# Mutations in a nanobody designed against a Clostridiaceae helix-turn-helix transcriptional regulator

Target sequence: MQTDNKKIIGANIKKARKSKSMTQLEVAEKINISRNYLSDLENGRYAPSSEKLLLLAKCLELDVNKILKQIEM

Starting nanobody, numbered sequentially along the chain: QVQLVESGGGSVQAGGSLRLSCAASGNINSDFRAGWFRQGPGKEREGVASIIVLFGYTYYTDSVKGRFTISQDNAKNTIYLQMNSLKPEDTAMYFCAGPNNFLVSLRNPEGYAYWGRGTQVTVSS

The predicted pose of the binder on its target:
Amino acid sequence: MQTDNKKIIGANIKKARKSKSMTQLEVAEKINISRNYLSDLENGRYAPSSEKLLLLAKCLELDVNKILKQIEM
Amino acid sequence: QVQLVESGGGSVQAGGSLRLSCAASGNINSDFRAGWFRQGPGKEREGVASIIVLFGYTYYTDSVKGRFTISQDNAKNTIYLQMNSLKPEDTAMYFCAGPNNFLVSLRNPEGYAYWGRGTQVTVSS
């Protein structure tokens, strides 16, 4: 991928989680993934699937459209 | 593997309208990113518009914003580009394209795996 889109997505997830004062474990349990996998997503090591991105958006109130527009820029 | 075939190109006077169609040979899911690209004479290929139905997401480059509309009809397995208020600078070969990953941006055409052969749009003044 041109520009590290995984890091853009990860930064938005981490920022949203911290703004809600939630731990990685709390978020991971809510969407049924491991805490280690969530850490990998937040650090941009992996990109989430569309299904996981929807679950994260519901849990953390992410603005997915804004994130996708950041990727276009 | 998805095959894409564009149609609907042609010649039109400035101010006119055209609708391009992109028929997909395989099923396109709601998380499929569809993009329209164009390449004008002597220019590099540029992204024009993109859609991801699952997220209610559309994007347009500034030069076409407000004039072009991208849409997708999953029942017909087809992506559309409605082009209104056409200008001579819109003259280009238009390509429908899709990446393997919904996160690949229009700024990175080398990340797009599926390409149509293109349809020519010519806008005369």

All structures and binding effects described here are computed, not measured.

## F102Y/V104T

In the nanobody's CDR3, F102 rests against target S49, S50 and L53, while V104 has no stable contact. Mutating both decreases predicted affinity. Y102 hydrogen-bonds to the target's P48 backbone and reaches I9 and L68, and T104 only grazes target E72. However, binder F55 and Y57 lose their hydrogen bonds to target N65 and E72, which may outweigh the gains.

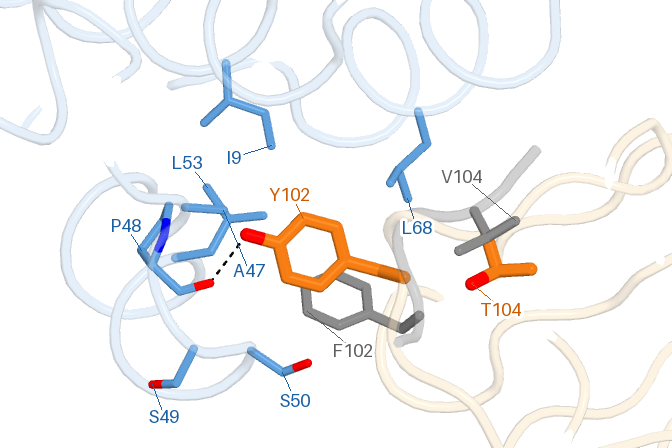
F102Y/V104T near target I9, P48, S50, L53 and L68, with old side chains gray, new ones orange and target residues blue. These views use one predicted model apiece and draw its polar contacts as dashes; the description keeps to bonds found in a majority of the models.

## F102R

The same phenylalanine, beside target S49, S50 and L53, now becomes arginine. This variant is predicted to bind far worse than the starting design, and no reliable binding arrangement emerges. A flexible, charged side chain is probably a poor substitute for a ring against the nonpolar L53.

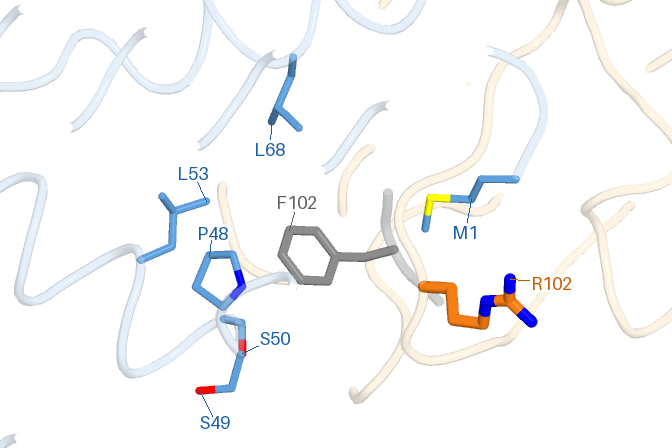
F102R overlaid on the parent's pose, near target P48, S49, S50 and L53.

## Y59R/F102H

Y59 in CDR2 lies against target E72, and F102 against target S49, S50 and L53. With arginine and histidine in their places, predicted affinity falls sharply, and the nanobody cannot be placed with confidence. Histidine's smaller, more polar ring may cover L53 poorly, but either mutation could be responsible.

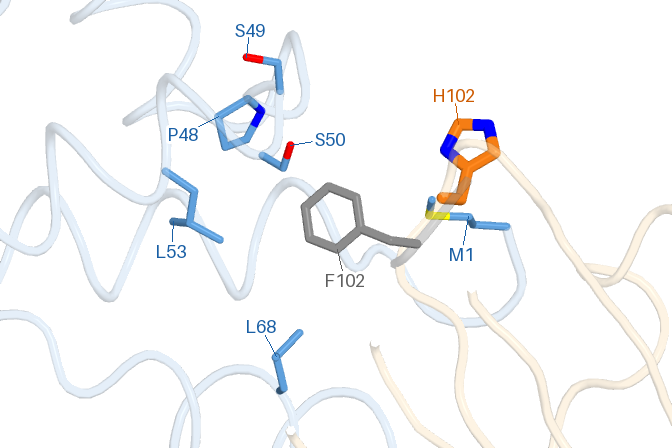
F102H overlaid on the parent's pose, near target P48, S49, S50 and L53.

## P99V/F102Y

Tyrosine again replaces F102 at target S49, S50 and L53, this time alongside a mutation of CDR3 P99, which makes no lasting contact. The modelled interface improves, and this variant becomes the parent sequence. Y102 keeps the old contacts, reaches target L68 and hydrogen-bonds to the P48 backbone. Binder S30 gains hydrogen bonds to target S50 and E51, although F55 loses its bond to N65. V99 stays off the target and may affect loop shape. Since F102Y fares differently with V104T, the gain cannot be assigned to tyrosine alone.

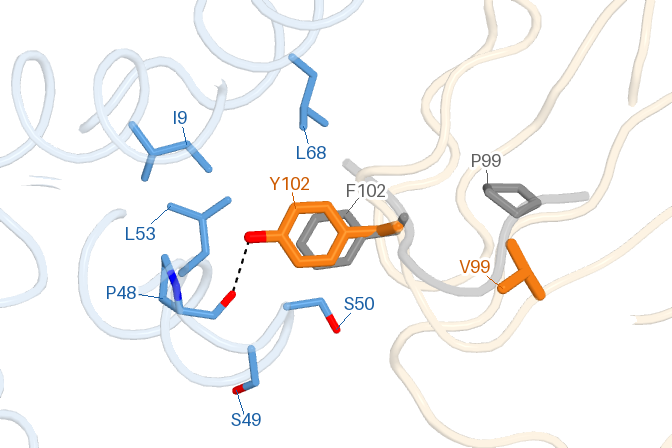
P99V/F102Y with target P48, S49, S50, L53 and L68.

## F55T

F55 in CDR2 spans a largely hydrophobic target patch formed by S50, L53, L54, V64 and L68. Threonine leaves predicted affinity about the same, and the parent is retained. T55 touches only target L54, and binder S30 loses its hydrogen bond to E51. The contacts do not explain why so much packing can be given up at so little cost.

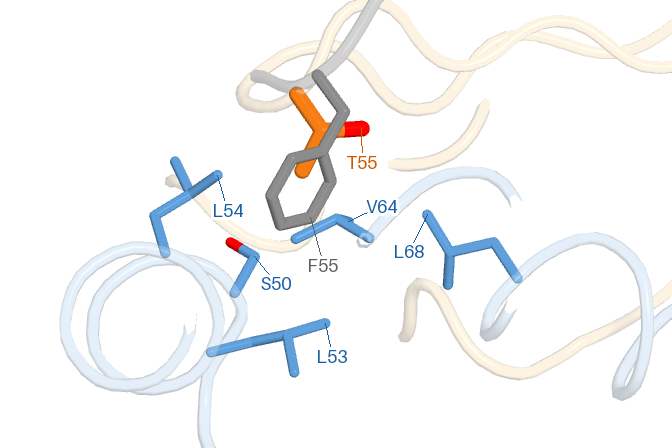
F55T with target S50, L53, L54, V64 and L68.

## F55N/L106N

Asparagine replaces both F55, on that hydrophobic patch, and CDR3 L106, which just brushes target E72. The pair is expected to hurt binding severely. N55 reaches only target L54, N106 bonds to E72 through its backbone, and binder S30 and L103 lose target E51 and I71, respectively. Because threonine is tolerated at 55, loss of the ring is an insufficient explanation. The more polar amide, or the removal of leucine at 106, may be the cause.

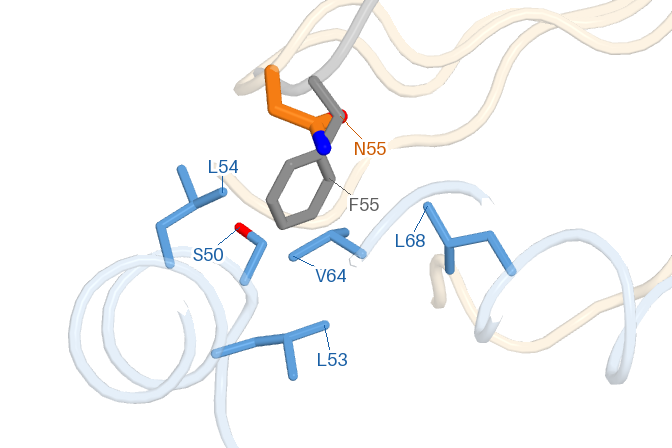
F55N with target S50, L53, L54, V64 and L68.

## Y57W/Y102S

Y57 in CDR2 contacts target N65, L68 and E72, while Y102 bonds to the P48 backbone and covers S49, S50, L53 and L68. Enlarging the first and shrinking the second gives a variant predicted to bind much worse, with no dependable model of the complex. Serine is presumably too short to fill the tyrosine's site, and tryptophan may add crowding at 57.

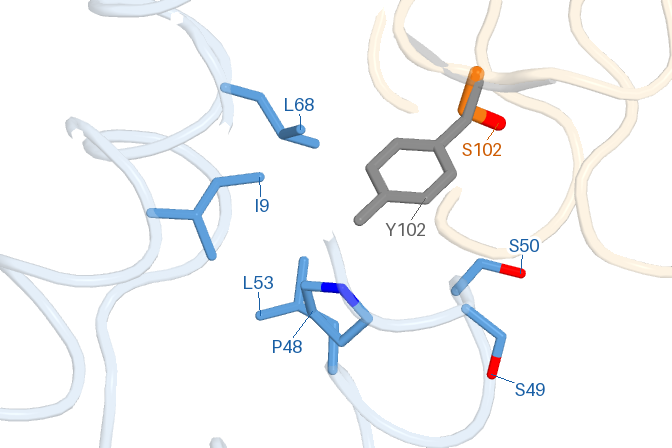
Y102S overlaid on the parent's pose, near target P48, S49, S50, L53 and L68.

## L54H/Y102F

The binder's own L54, in CDR2, touches target S50 and E51. It becomes histidine, while Y102 gives up the hydroxyl available to the target's P48 backbone. The modelled interface deteriorates. H54 keeps both contacts and adds a hydrogen bond to S50, but F102 loses P48 and S49, and binder S30 no longer lies against E51. The result is consistent with a useful tyrosine hydroxyl, though L54H may share the cost.

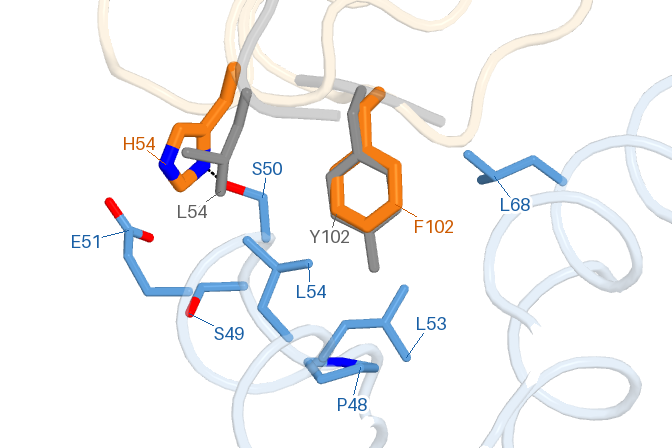
L54H/Y102F with target P48, S49, S50, E51, L53 and L68.

## Y102H

Histidine alone replaces Y102, which links the target's P48 backbone with S49, S50, L53 and L68. Predicted affinity decreases. H102 preserves the P48 hydrogen bond and touches both serines but misses both leucines, and binder F55 and L103 lose target L53 and I71, respectively. The hydrogen bond therefore seems insufficient without a ring that also covers the hydrophobic surface.

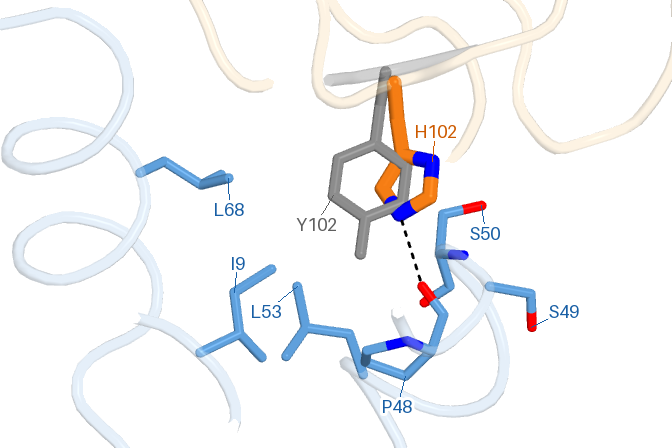
Y102H with target P48, S49, S50, L53 and L68.

## Y57R/S105D

Charges are introduced at Y57, which touches target N65, L68 and E72, and at CDR3 S105, which only skims E72. This variant is predicted to bind worse. R57 contacts target L68 and K69, while D105 meets M73 and places its negative charge close to E72. The salt bridge from binder R33 to E72 disappears. Repulsion and the lost bridge plausibly outweigh new backbone-directed bonds from binder Y59 and L106 to target L68 and M73.

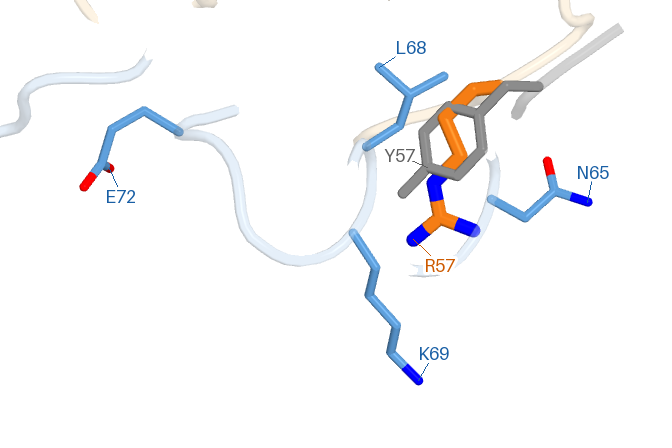
Y57R with target N65, L68, K69 and E72.

## D31H/Y102W

D31 in CDR1 hydrogen-bonds to the side chain and backbone of target S50, next to where Y102 covers S49, S50, L53 and L68. Histidine and tryptophan at these positions cause a large drop in predicted affinity, and the binding geometry becomes uncertain. Tryptophan may be too broad for the site, or histidine may disturb the bonds to S50.

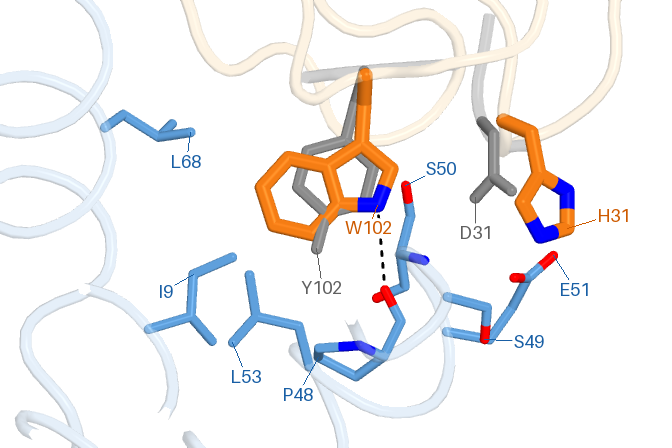
D31H/Y102W with target P48, S49, S50, E51 and L53.

## D31K/Y102V

The same two residues, D31 bonded to target S50 and Y102 bonded to the P48 backbone, become lysine and valine. The variant is predicted to bind far worse and yields no trustworthy pose. Valine lacks tyrosine's reach and hydroxyl, and lysine cannot accept hydrogen bonds as aspartate does. Either could account for the result.

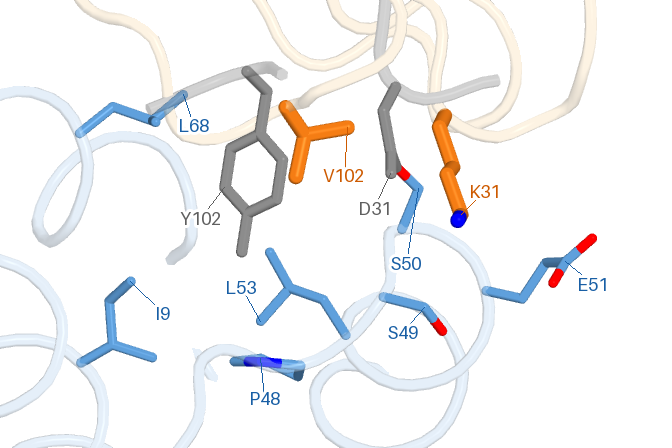
D31K/Y102V with target P48, S49, S50, E51 and L53.

## D31Q/Y57F

Glutamine replaces D31 at target S50, and phenylalanine replaces Y57 against target N65, L68 and E72. Predicted affinity is essentially unchanged, so neither mutation is adopted. Q31 maintains the hydrogen bonds to S50 and also touches S49, while F57 keeps the tyrosine's contacts and adds K69. Each appears to preserve what matters locally, an oxygen for hydrogen bonding at 31 and a ring at 57.

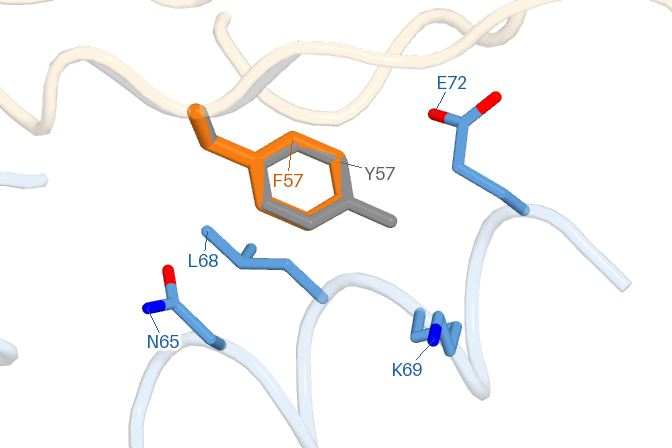
Y57F with target N65, L68, K69 and E72.

## G56N/Y57F

Y57, lying along target N65, L68 and E72, again becomes phenylalanine, now with a mutation of its CDR2 neighbor G56, which has no persistent contact. Predicted affinity increases, and both mutations enter the parent sequence. F57 retains N65 and L68 and exchanges E72 for K69, while N56 remains clear of the target. Since Y57F brings no gain alongside D31Q, asparagine may help by restricting the loop, but it is not tested alone.

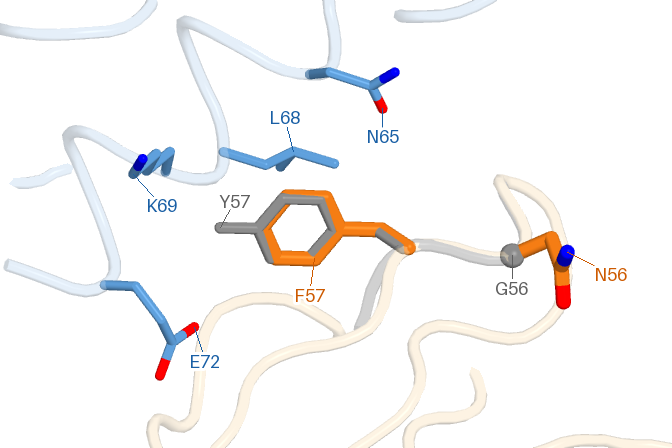
G56N/Y57F with target N65, L68, K69 and E72.

## D31Q

D31, still hydrogen-bonded to target S50, is mutated to glutamine on its own. The variant is predicted to bind about as well as the parent, which stays in place. Q31 reproduces the bonds and reaches target S49, while binder L103 loses contact with N5. The negative charge at 31 seems dispensable when the hydrogen bonding survives.

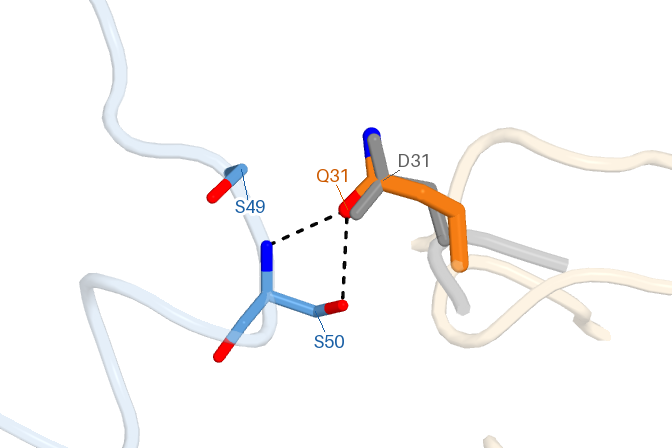
D31Q with target S49 and S50.

## L54S/F57Y

Binder L54, against target S50 and E51, shrinks to serine, and F57, against target N65, L68 and K69, reverts to tyrosine. Together they are expected to hurt binding. S54 hydrogen-bonds to S50 but loses the leucine's packing, Y57 touches only L68, and binder S30 slips from E51. Reduced CDR2 packing probably outweighs new CDR3 contacts with target N5, I9 and A47.

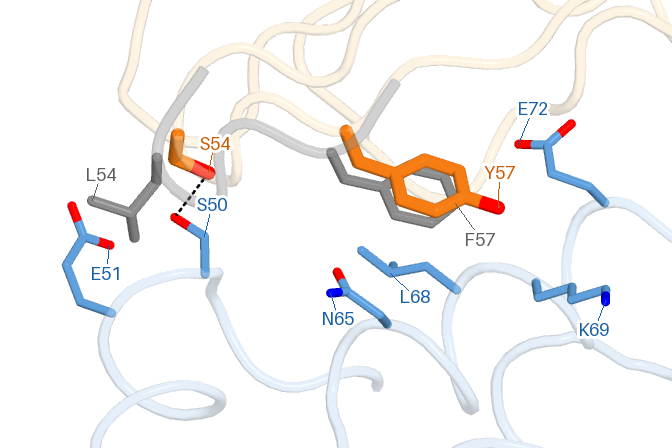
L54S/F57Y with target S50, E51, N65, L68 and K69.

## L54P/N56D

Proline replaces binder L54 at target S50 and E51, and aspartate replaces the noncontacting N56. The modelled interface deteriorates greatly. P54 has no stable contact, and D56 merely grazes target N65. Binder F55 trades target L53 for E51, F57 gains target L54 and V64, and S30 loses its hold on E51. This rearrangement suggests that proline distorts CDR2, although the new charge may contribute.

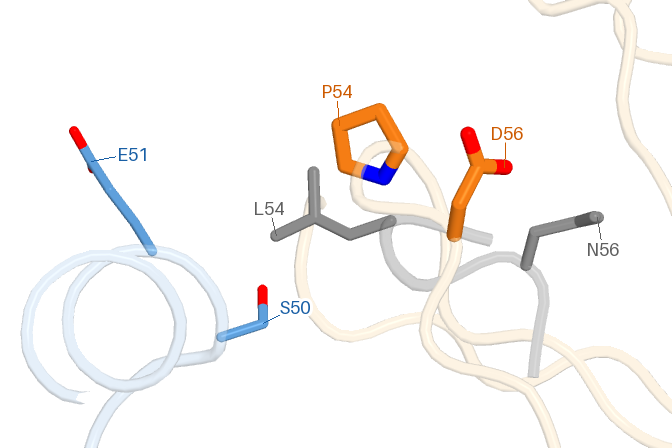
L54P/N56D with target S50 and E51.

## R33K/F57M

R33 in CDR1 forms a salt bridge with target E72, and F57 contacts target N65, L68 and K69. With lysine and methionine, the nanobody is predicted to bind worse. K33 keeps the bridge, M57 loses K69, and binder Y102 and S105 gain contacts with target I9 and the E72 backbone. A flexible chain may fit less well than a flat ring at 57, or lysine may hold E72 less firmly.

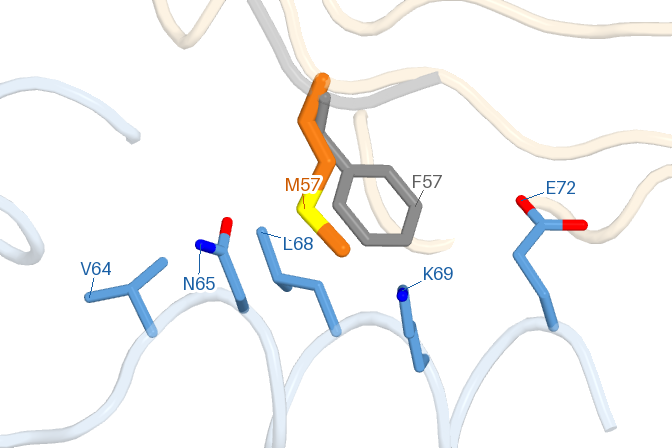
F57M with target N65, L68 and K69.

## S105R

S105 in CDR3 makes only a glancing contact with target E72. Arginine here improves the modelled interface and becomes part of the parent sequence. R105 lies against E72, although binder L103 loses target N5. No new salt bridge is modelled, but a longer, positive side chain plausibly suits the glutamate, consistent with the lower predicted affinity of the variant carrying aspartate here.

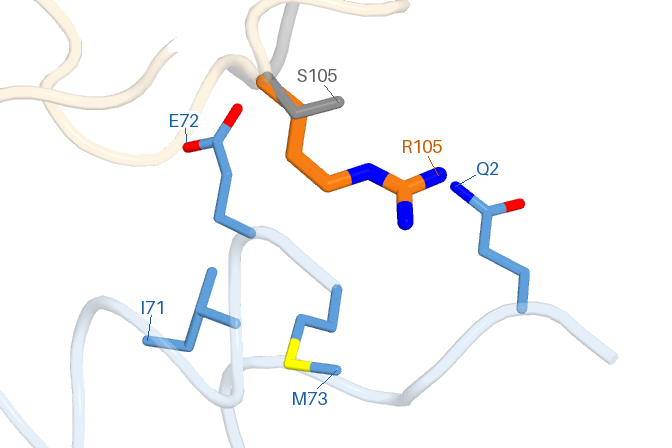
S105R with target Q2, I71, E72 and M73.

## The resulting design

The best design overall carries G56N/Y57F/P99V/F102Y/S105R. It is predicted to bind far better than the starting nanobody, and its interface is modelled with confidence.

Final sequence: QVQLVESGGGSVQAGGSLRLSCAASGNINSDFRAGWFRQGPGKEREGVASIIVLFNFTYYTDSVKGRFTISQDNAKNTIYLQMNSLKPEDTAMYFCAGVNNYLVRLRNPEGYAYWGRGTQVTVSS

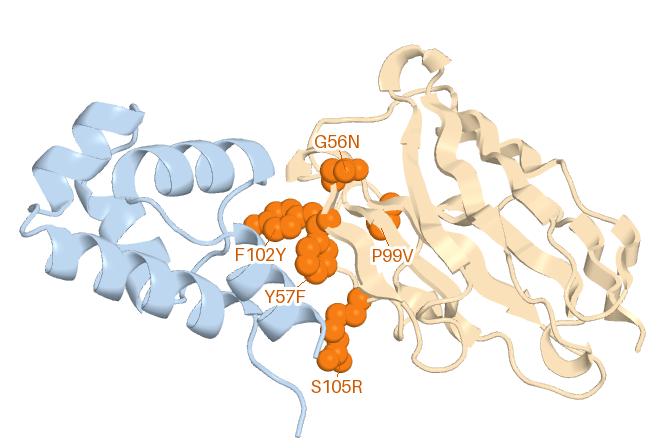
The final complex, with the target pale blue, the binder pale orange and side chains that differ from the start shown as orange spheres.

## What the predictions favor against this target

On the hydrophobic surface around target L53 and L68, the predictions favor tyrosine at binder position 102, where it combines packing with a hydrogen bond to the P48 backbone. Arginine and histidine each lower predicted affinity alone, and serine, valine and tryptophan do so in paired mutations. Phenylalanine suits position 57, along target N65, L68 and K69. Binder I52, F55 and L103 supply further nonpolar contacts, though 55 tolerates threonine.

At target S50 and E51, the models favor hydrogen bonds from binder S30 and from aspartate or glutamine at 31, with leucine at 54. Every variant replacing that leucine is predicted to bind worse, even when it adds a hydrogen bond, although each carries a second mutation.

Around target E72 and M73, the predictions favor arginine at 33 and 105, supported by binder Y59, L106 and R107, and argue against a nearby negative charge. V99 and N56 accompany predicted gains without touching the target, so loop shape may also matter.